# Nanobody substitutions against importin subunit beta-1

The target is importin subunit beta-1 from flowering plants (Mesangiospermae).

Target sequence, possibly a single domain of the protein: MFVMPMLQSAAELSAHTSEADDEKLEYTNLLRNGILEAYSGIFQGIKNSTKTQLLIPHALHILQFLHSIYMEKDMDDVVMKTAIGVLGDLADTLGSNASSLFQQSLSSRDILSECLSSEDHLIKESAEWARLAIGRAIYV

Starting nanobody, numbered sequentially along the chain: QLQLVESGGGLVQAGGSMRLSCAASGTISDDVVGWHRQAPGKQRELVAKIFPEDTNYDDSVKGRFTISRDNTKNTVYLQMNSLKVEDTAVYYCAAILVTRDLDSYWGQGTQVTVSS

The two are predicted to dock like this:
């Protein structure tokens, strides 16, 4: 029994806001960030194990989740910082197994590019690390 | 749109050396650049890859080939030493622009022929 189905269900519920309510949006962004932090912890916990390939289906769901929240535009800064960290963790943990995932992802390039251009130096620093991790993972 | 132009190929005797160049029309200092080769009747294969301070090589060329970059010239090199007849192929330069489009950009190739 995996915790990942529960994270996936939470991600699907938080991918959209049904109303323009500031309080509901704030709660949704807290949930989005918590889900992303949980994904990052799972990737870091599995890193350097022989079981990293089992994470590939979960990486697909994470990338789909990031795409969904990115398409709503005006992504929250805290969520954005955690999202770029997850992209970096995915690349760092899966290595070359992540190459096709990034190349097929609908939003990974755009998220990375926005974070690299951010005026927030913490987001920008996280994006620089993620860019290096992604570059090492990509099979050219 | 990024353009890549390979040069430096030609005929060389086995045991010899040759250096290939890949000149880019724009900055590639932060991107993934690789050399591929395609021997007659075979599939194209990655030979060497460079990303800012990392390099990676196919086992068949490790210790004989060296990839390097000159960012002031937007050029990536492949130094090939101790060449074998099996190294005969068309050599292609390829790049992936990590922060732009994640698509592959390819040169037209340069022929390397190693005679015994």
């Amino acid at each position: 029994m995996f915790v990942m189905p529960m994270l996936q269900s939470a991600a699907e519920l938080s991918a959209h806001t049904s109303e323009a309510d500031d309080e509901k949006l704030e709660y949704t962004n807290l949930l989005r960030n918590g889900i992303l932090e949980a994904y990052s912890g799972i990737f870091q916990g599995i890193k350097n194990s022989t079981k990293t390939q089992l994470l590939i289906p979960h990486a697909l769901h994470i990338l789909q989740f990031l795409h969904s929240i990115y398409m709503e535009k005006d992504m929250d800064d805290v969520v954005m910082k955690t999202a770029i960290g997850v992209l970096g963790d995915l690349a760092d943990t899966l290595g070359s197994n992540a190459s096709s995932l990034f190349q097929q992802s609908l939003s990974s390039r755009d998220i990375l590019s926005e974070c690299l251009s951010s005026e927030d130096h913490l987001i920008k620093e996280s994006a620089e690390w993620a860019r290096l991790a992604i570059g090492r993972a990509i099979y050219v | 749109q990024l353009q890549l132009v390979e040069s430096g190929g030609g005929l060389v005797q086995a045991g010899g050396s040759m250096r290939l160049s890949c000149a880019a029309s724009g900055t590639i200092s932060d991107d993934v650049v690789g050399w591929h080769r395609q021997a007659p009747g075979k599939q194209r294969e990655l030979v060497a890859k460079i990303f800012p301070e990392d390099t990676n090589y196919d086992d068949s060329v490790k210790g004989r080939f060296t990839i390097s970059r000159d960012n002031t010239k937007n050029t990536v090199y492949l130094q090939m030493n101790s060449l074998k007849v099996e190294d005969t192929a068309v050599y292609y330069c390829a790049a992936i622009l990590v922060t732009r489009d994640l698509d592959s950009y390819w040169g037209q190739g340069t022929q390397v022929t190693v005679s015994s």

All structures here are modeled, and every statement about binding is a prediction drawn from them, not a measurement.

## S to N at position 104

The first candidate changes S to N at position 104, in the binder's CDR3. The serine has no stable contact with the target.

The candidate ranks about level with the starting design, which remains the template, the best design so far and the base for the next substitution. N104 finds no lasting partner either, while the binder's F51 trades contact with target R136 for contact with R131. Exchanging small polar side chains probably matters little when neither engages the target.

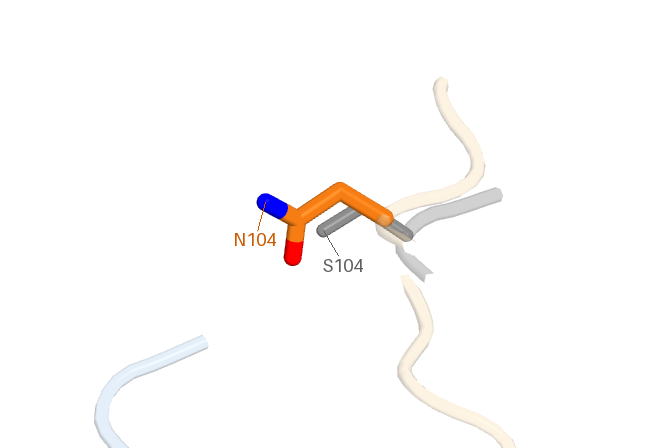
S to N at position 104, with the old side chain in gray and the new in orange; target residues, blue in other close-ups, are too distant to appear. The close-ups each come from a single predicted structure, whose polar contacts are dashed; the description keeps to bonds found in a majority of the models.

## D to N at position 54

In CDR2, D to N at position 54 removes a negative charge while keeping nearly the same shape. The aspartate makes no persistent target contact in the template.

This candidate is predicted to bind more weakly, and D54 stays. The variant cannot be placed on the target with confidence, so contacts do not explain the loss. One possibility is that the charge helps attract the nearby target R136 even without a fixed pairing.

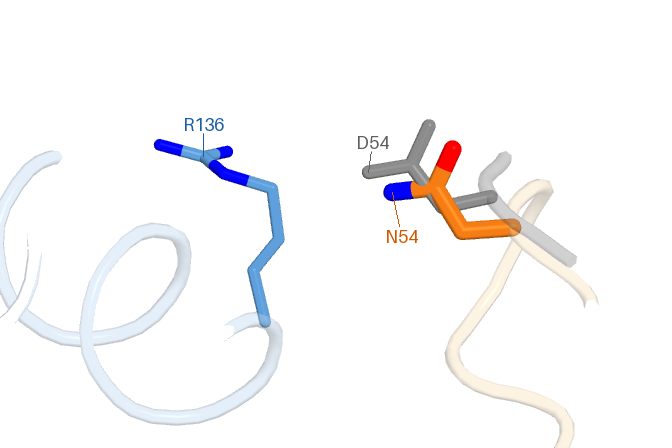
D to N at binder position 54, shown with target R136.

## I to F at position 96

I to F at position 96 puts an aromatic ring into CDR3. The isoleucine it replaces lies against I138 and V140, in the loop that ends the target chain.

The substitution ranks worse and is dropped. No reliable bound arrangement emerges for it. Both residues are hydrophobic, so the likely difficulty is shape: a broad, rigid ring may not fit where isoleucine meets these aliphatic side chains.

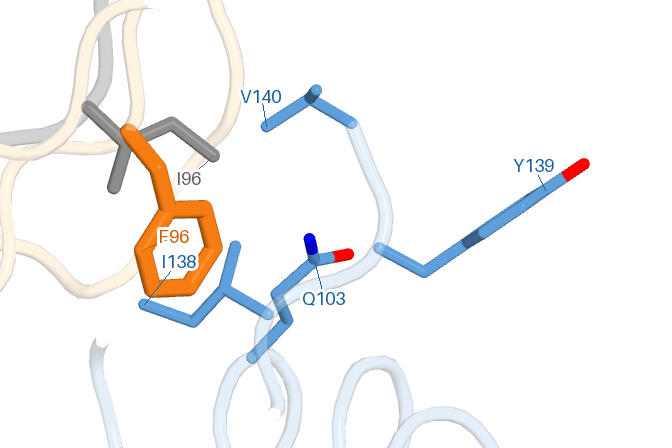
I to F at binder position 96, with target Q103, I138, Y139 and V140.

## I to L at position 96

I to L at position 96 keeps the side chain's volume but moves its branch one carbon farther from the backbone. The residue replaced is again the isoleucine touching target I138 and V140.

Predicted binding is far weaker, and the template is unchanged. The model leaves the variant's position on the target uncertain. So large a loss from an isomer suggests that branching at the beta carbon matters here, either for packing or for the conformation at the base of CDR3.

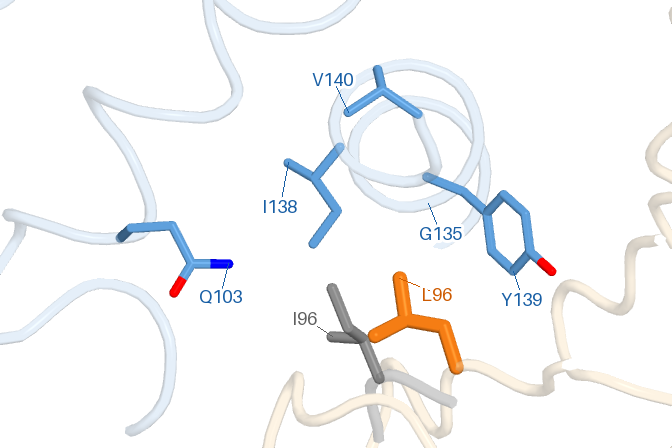
I to L at binder position 96, with target Q103, G135, I138, Y139 and V140.

## D to Y at position 30

This candidate carries D to Y at position 30, in CDR1. The aspartate rests against target R131, forming a salt bridge and a backbone hydrogen bond with it.

The candidate ranks worse, so the template keeps D30. There is no dependable picture of the tyrosine's contacts. An aromatic ring can stack on arginine, but here it probably fails to make up for the lost charge pairing, or is too bulky for the site.

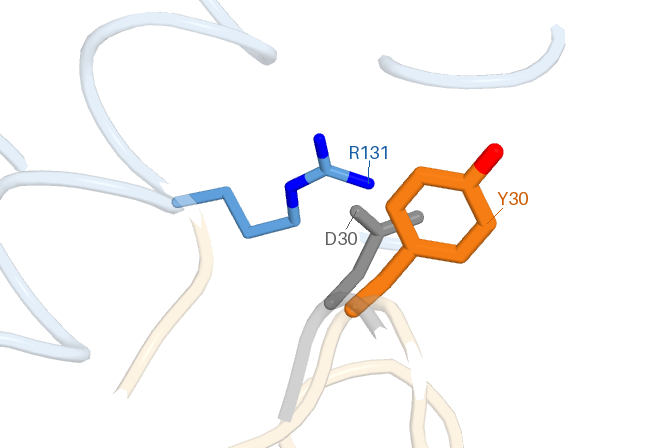
D to Y at binder position 30, beside target R131.

## L to W at position 102

L to W at position 102 enlarges a CDR3 side chain that leans on R109, in a target helix.

Predicted binding is essentially unchanged, and the substitution is not carried forward. W102 reaches target F102, S108 and I134 as well as R109, and the binder's D54 gains a salt bridge with target R136. The wider contact does not explain the flat result, though the cost of accommodating the large ring may offset what it adds.

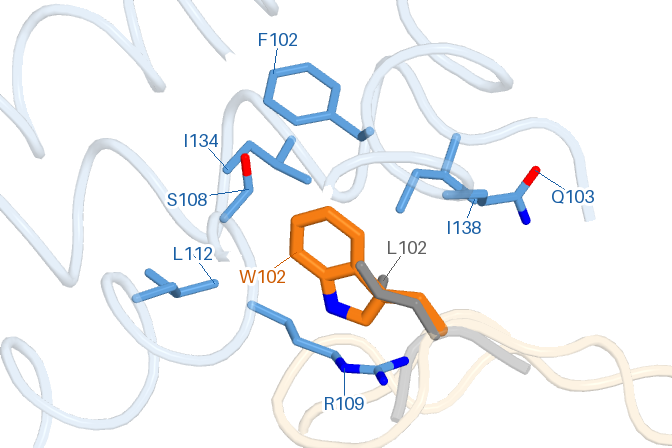
L to W at binder position 102, among target F102, Q103, S108, R109, L112, I134 and I138.

## R to S at position 100

Also in CDR3, R to S at position 100 replaces a long, positively charged side chain with a short, neutral one. The arginine only grazes target R109.

The two designs rank about the same, and R100 is retained. Serine's contact with R109 is just as marginal. Removing a positive charge near another might be expected to help, but this side chain seems too peripheral for its charge or length to count for much.

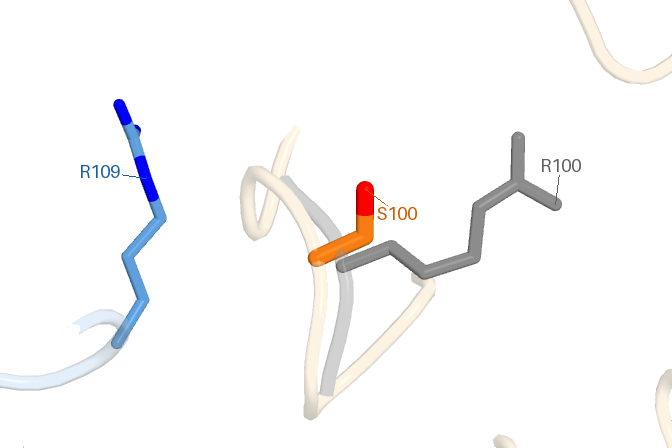
R to S at binder position 100, shown with target R109.

## F to K at position 51

F to K at position 51 exchanges a CDR2 aromatic ring for a flexible, charged chain. The phenylalanine covers G135 and R136 on a target helix.

This candidate ranks far worse and is set aside. Its binding geometry is unresolved. Glycine leaves an exposed patch of helix that a flat ring can cover well, and lysine probably gives up that fit while bringing a positive charge close to target R131 and R136.

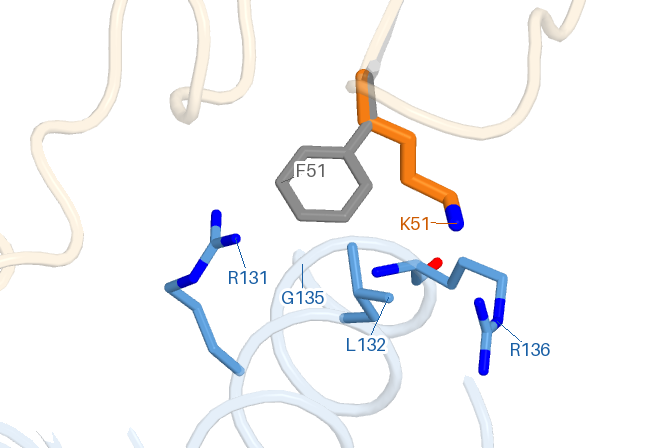
F to K at binder position 51, with the variant overlaid on the template's pose beside target R131, L132, G135 and R136.

## G to L at position 34

G to L at position 34 adds a hydrophobic side chain to CDR1 at a point where the glycine just brushes target V140.

The variant is predicted to bind more weakly, and glycine stays. No well-defined complex shows where the leucine goes. The binder's V32, H36, K49 and I96 already surround target V140, so added bulk may crowd the space that the end of the target chain needs.

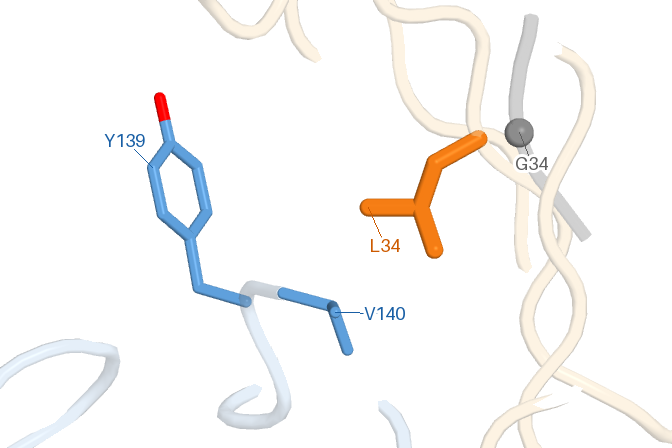
G to L at binder position 34, with target Y139 and V140.

## V to L at position 98

V to L at position 98 lengthens a hydrophobic side chain in CDR3. The valine sits against target R131.

The candidate is predicted to bind more tightly and becomes the template. L98 contacts target G135 instead of R131. Elsewhere, the binder's K49 gains a hydrogen bond to the backbone of G135, and its D54 forms a salt bridge with target R136.

The longer side chain plausibly reaches the helix surface left open by glycine and helps CDR2 settle alongside. The salt bridge alone is unlikely to account for the gain, since it also appears with W102, where the ranking does not move.

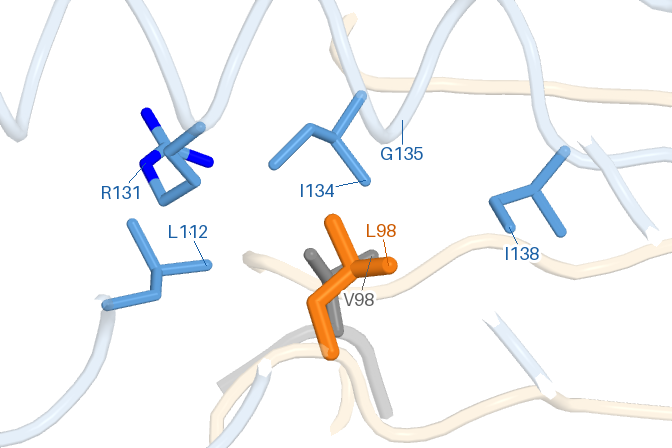
V to L at binder position 98, with target L112, R131, I134, G135 and I138.

## I to L at position 96, alongside L98

I to L at position 96 is now made in the template carrying L98. Here too, the isoleucine touches target I138 and V140.

The result ranks worse, and the leucine at 96 is not kept. It preserves both contacts and reaches target Q103, but the binder's F51 loses its packing against R136, and L98 loses its packing against G135. Leucine's more distant branch seems to shift the fit, adding a local contact at the expense of those along the target helix.

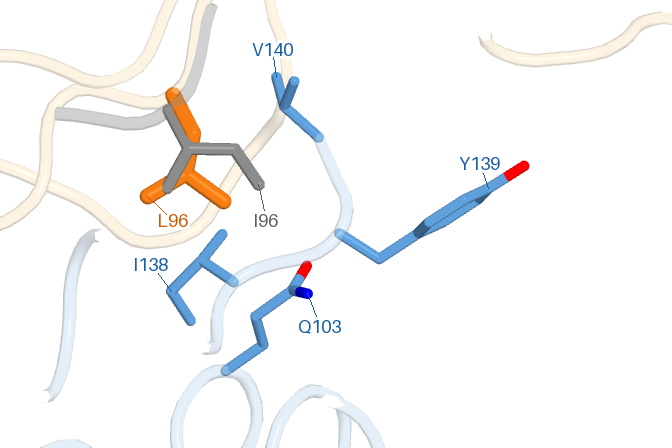
I to L at position 96 of the L98 binder, with target Q103, I138, Y139 and V140.

## I to V at position 96

I to V at position 96 shortens the side chain by one carbon and keeps its beta branch. The isoleucine's partners are still target I138 and V140.

This substitution ranks better and joins L98 in the template. V96 holds the same partners, while farther along CDR3 the binder's L102 gains a backbone hydrogen bond to target Q103, and S104 also hydrogen-bonds to Q103. The smaller residue may let the loop approach more closely. Together with the phenylalanine and leucine results, this suggests a preference for a compact, beta-branched side chain.

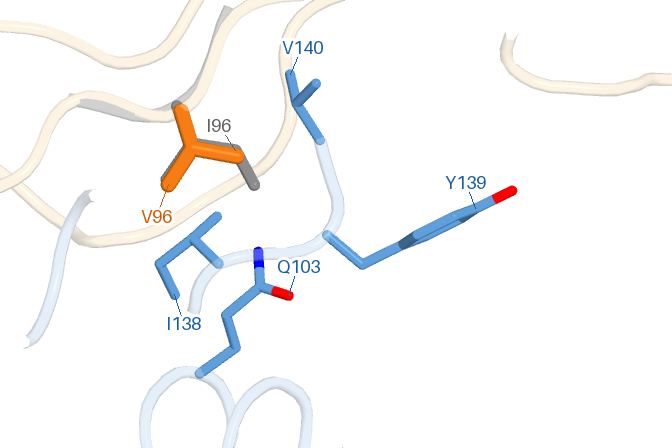
I to V at binder position 96, with target Q103, I138, Y139 and V140.

## D to H at position 54

D to H at position 54 places a mostly neutral ring in CDR2. In the current template, the aspartate forms a salt bridge with target R136.

Weaker binding is predicted, so D54 remains. Histidine still lies against R136, but the salt bridge is gone, and the binder's P52 loses contact with target L132. Since asparagine and histidine differ in shape and both rank below aspartate, the negative charge is probably what this position contributes.

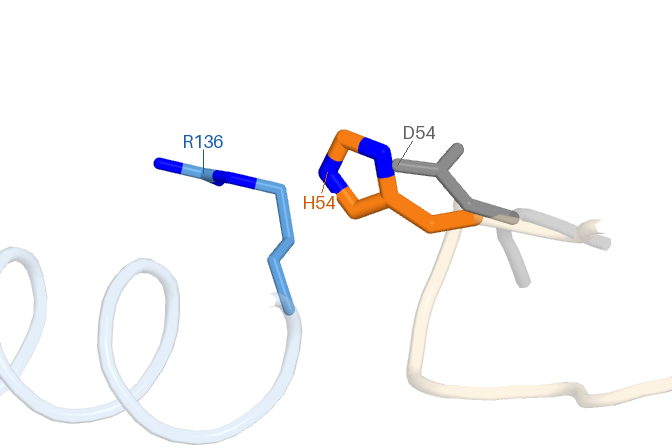
D to H at binder position 54, beside target R136.

## V to P at position 32

In CDR1, V to P at position 32 introduces a ring that restricts the backbone. The valine contacts target G135, I138 and V140.

The candidate ranks better and becomes the template, with V96 and L98 retained. P32 stays against I138 and V140 but no longer touches G135, and the binder's D30 regains the backbone hydrogen bond to target R131 seen in the starting design. Proline may hold CDR1 in a suitable conformation while still offering a small hydrophobic surface.

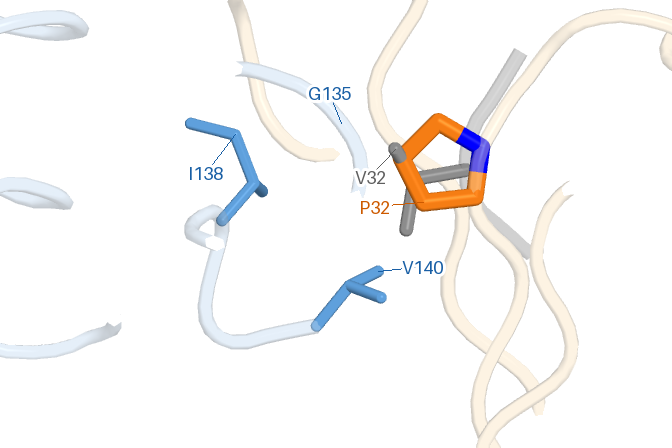
V to P at binder position 32, with target G135, I138 and V140.

## F to M at position 51

F to M at position 51 replaces the CDR2 ring with a flexible, uncharged chain. In this template, the phenylalanine spans target L132, G135 and R136.

The variant is predicted to bind far more weakly, and F51 is kept. Modeling gives no trustworthy placement for it. Methionine suffers a large loss without carrying lysine's charge, so repulsion alone cannot explain both results. The likelier common cause is the loss of a flat, rigid surface against the helix.

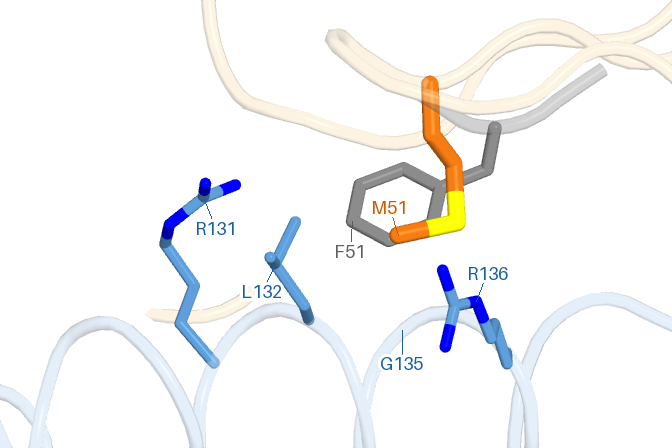
F to M at binder position 51, with target R131, L132, G135 and R136.

## The design with P32, V96 and L98

The best design overall combines V to P at position 32, I to V at position 96 and V to L at position 98. It ranks far better than the starting nanobody, and its interface is predicted with moderate confidence.

Final sequence: QLQLVESGGGLVQAGGSMRLSCAASGTISDDPVGWHRQAPGKQRELVAKIFPEDTNYDDSVKGRFTISRDNTKNTVYLQMNSLKVEDTAVYYCAAVLLTRDLDSYWGQGTQVTVSS

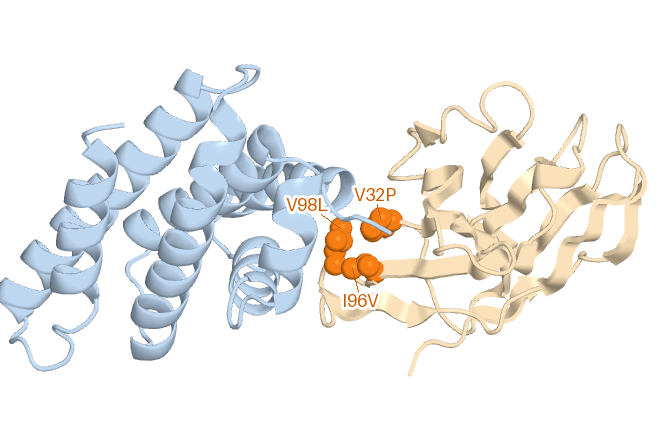
The whole final complex, with the target in pale blue, the binder in pale orange and the side chains that differ from the start as orange spheres.

## What the predictions favor against this target

At the target's terminal I138, Y139 and V140, the predictions favor a close fit with compact hydrophobic residues. The binder supplies proline at 32 and beta-branched valine at 96, with glycine at 34 apparently leaving room. Its framework H36 and L46 and its CDR2 K49 complete this region, with H36 and K49 hydrogen-bonding to the target backbone, although no candidate tests these residues.

Along the target helix from R131 to R136, the favored binder has an aromatic ring at 51 and leucine at 98, both against G135. Aspartate is preferred at 30 and 54, near the target's arginines, though neither holds a steady salt bridge in the final model. The rest of CDR3 meets target Q103, R109 and S113 largely through backbone hydrogen bonds. Binder positions 100, 102 and 104 each tolerate the substitution tried in the starting design, but S104 gains its bond to Q103 only later and may then be less free to change.

The predictions disfavor replacing the ring at 51 with a flexible chain, removing the negative charge at 30 or 54, adding bulk at 34, and placing leucine or phenylalanine at 96. Extra contact alone does not secure a better ranking, and the predicted gains come from small changes in the shape of hydrophobic residues already at the interface.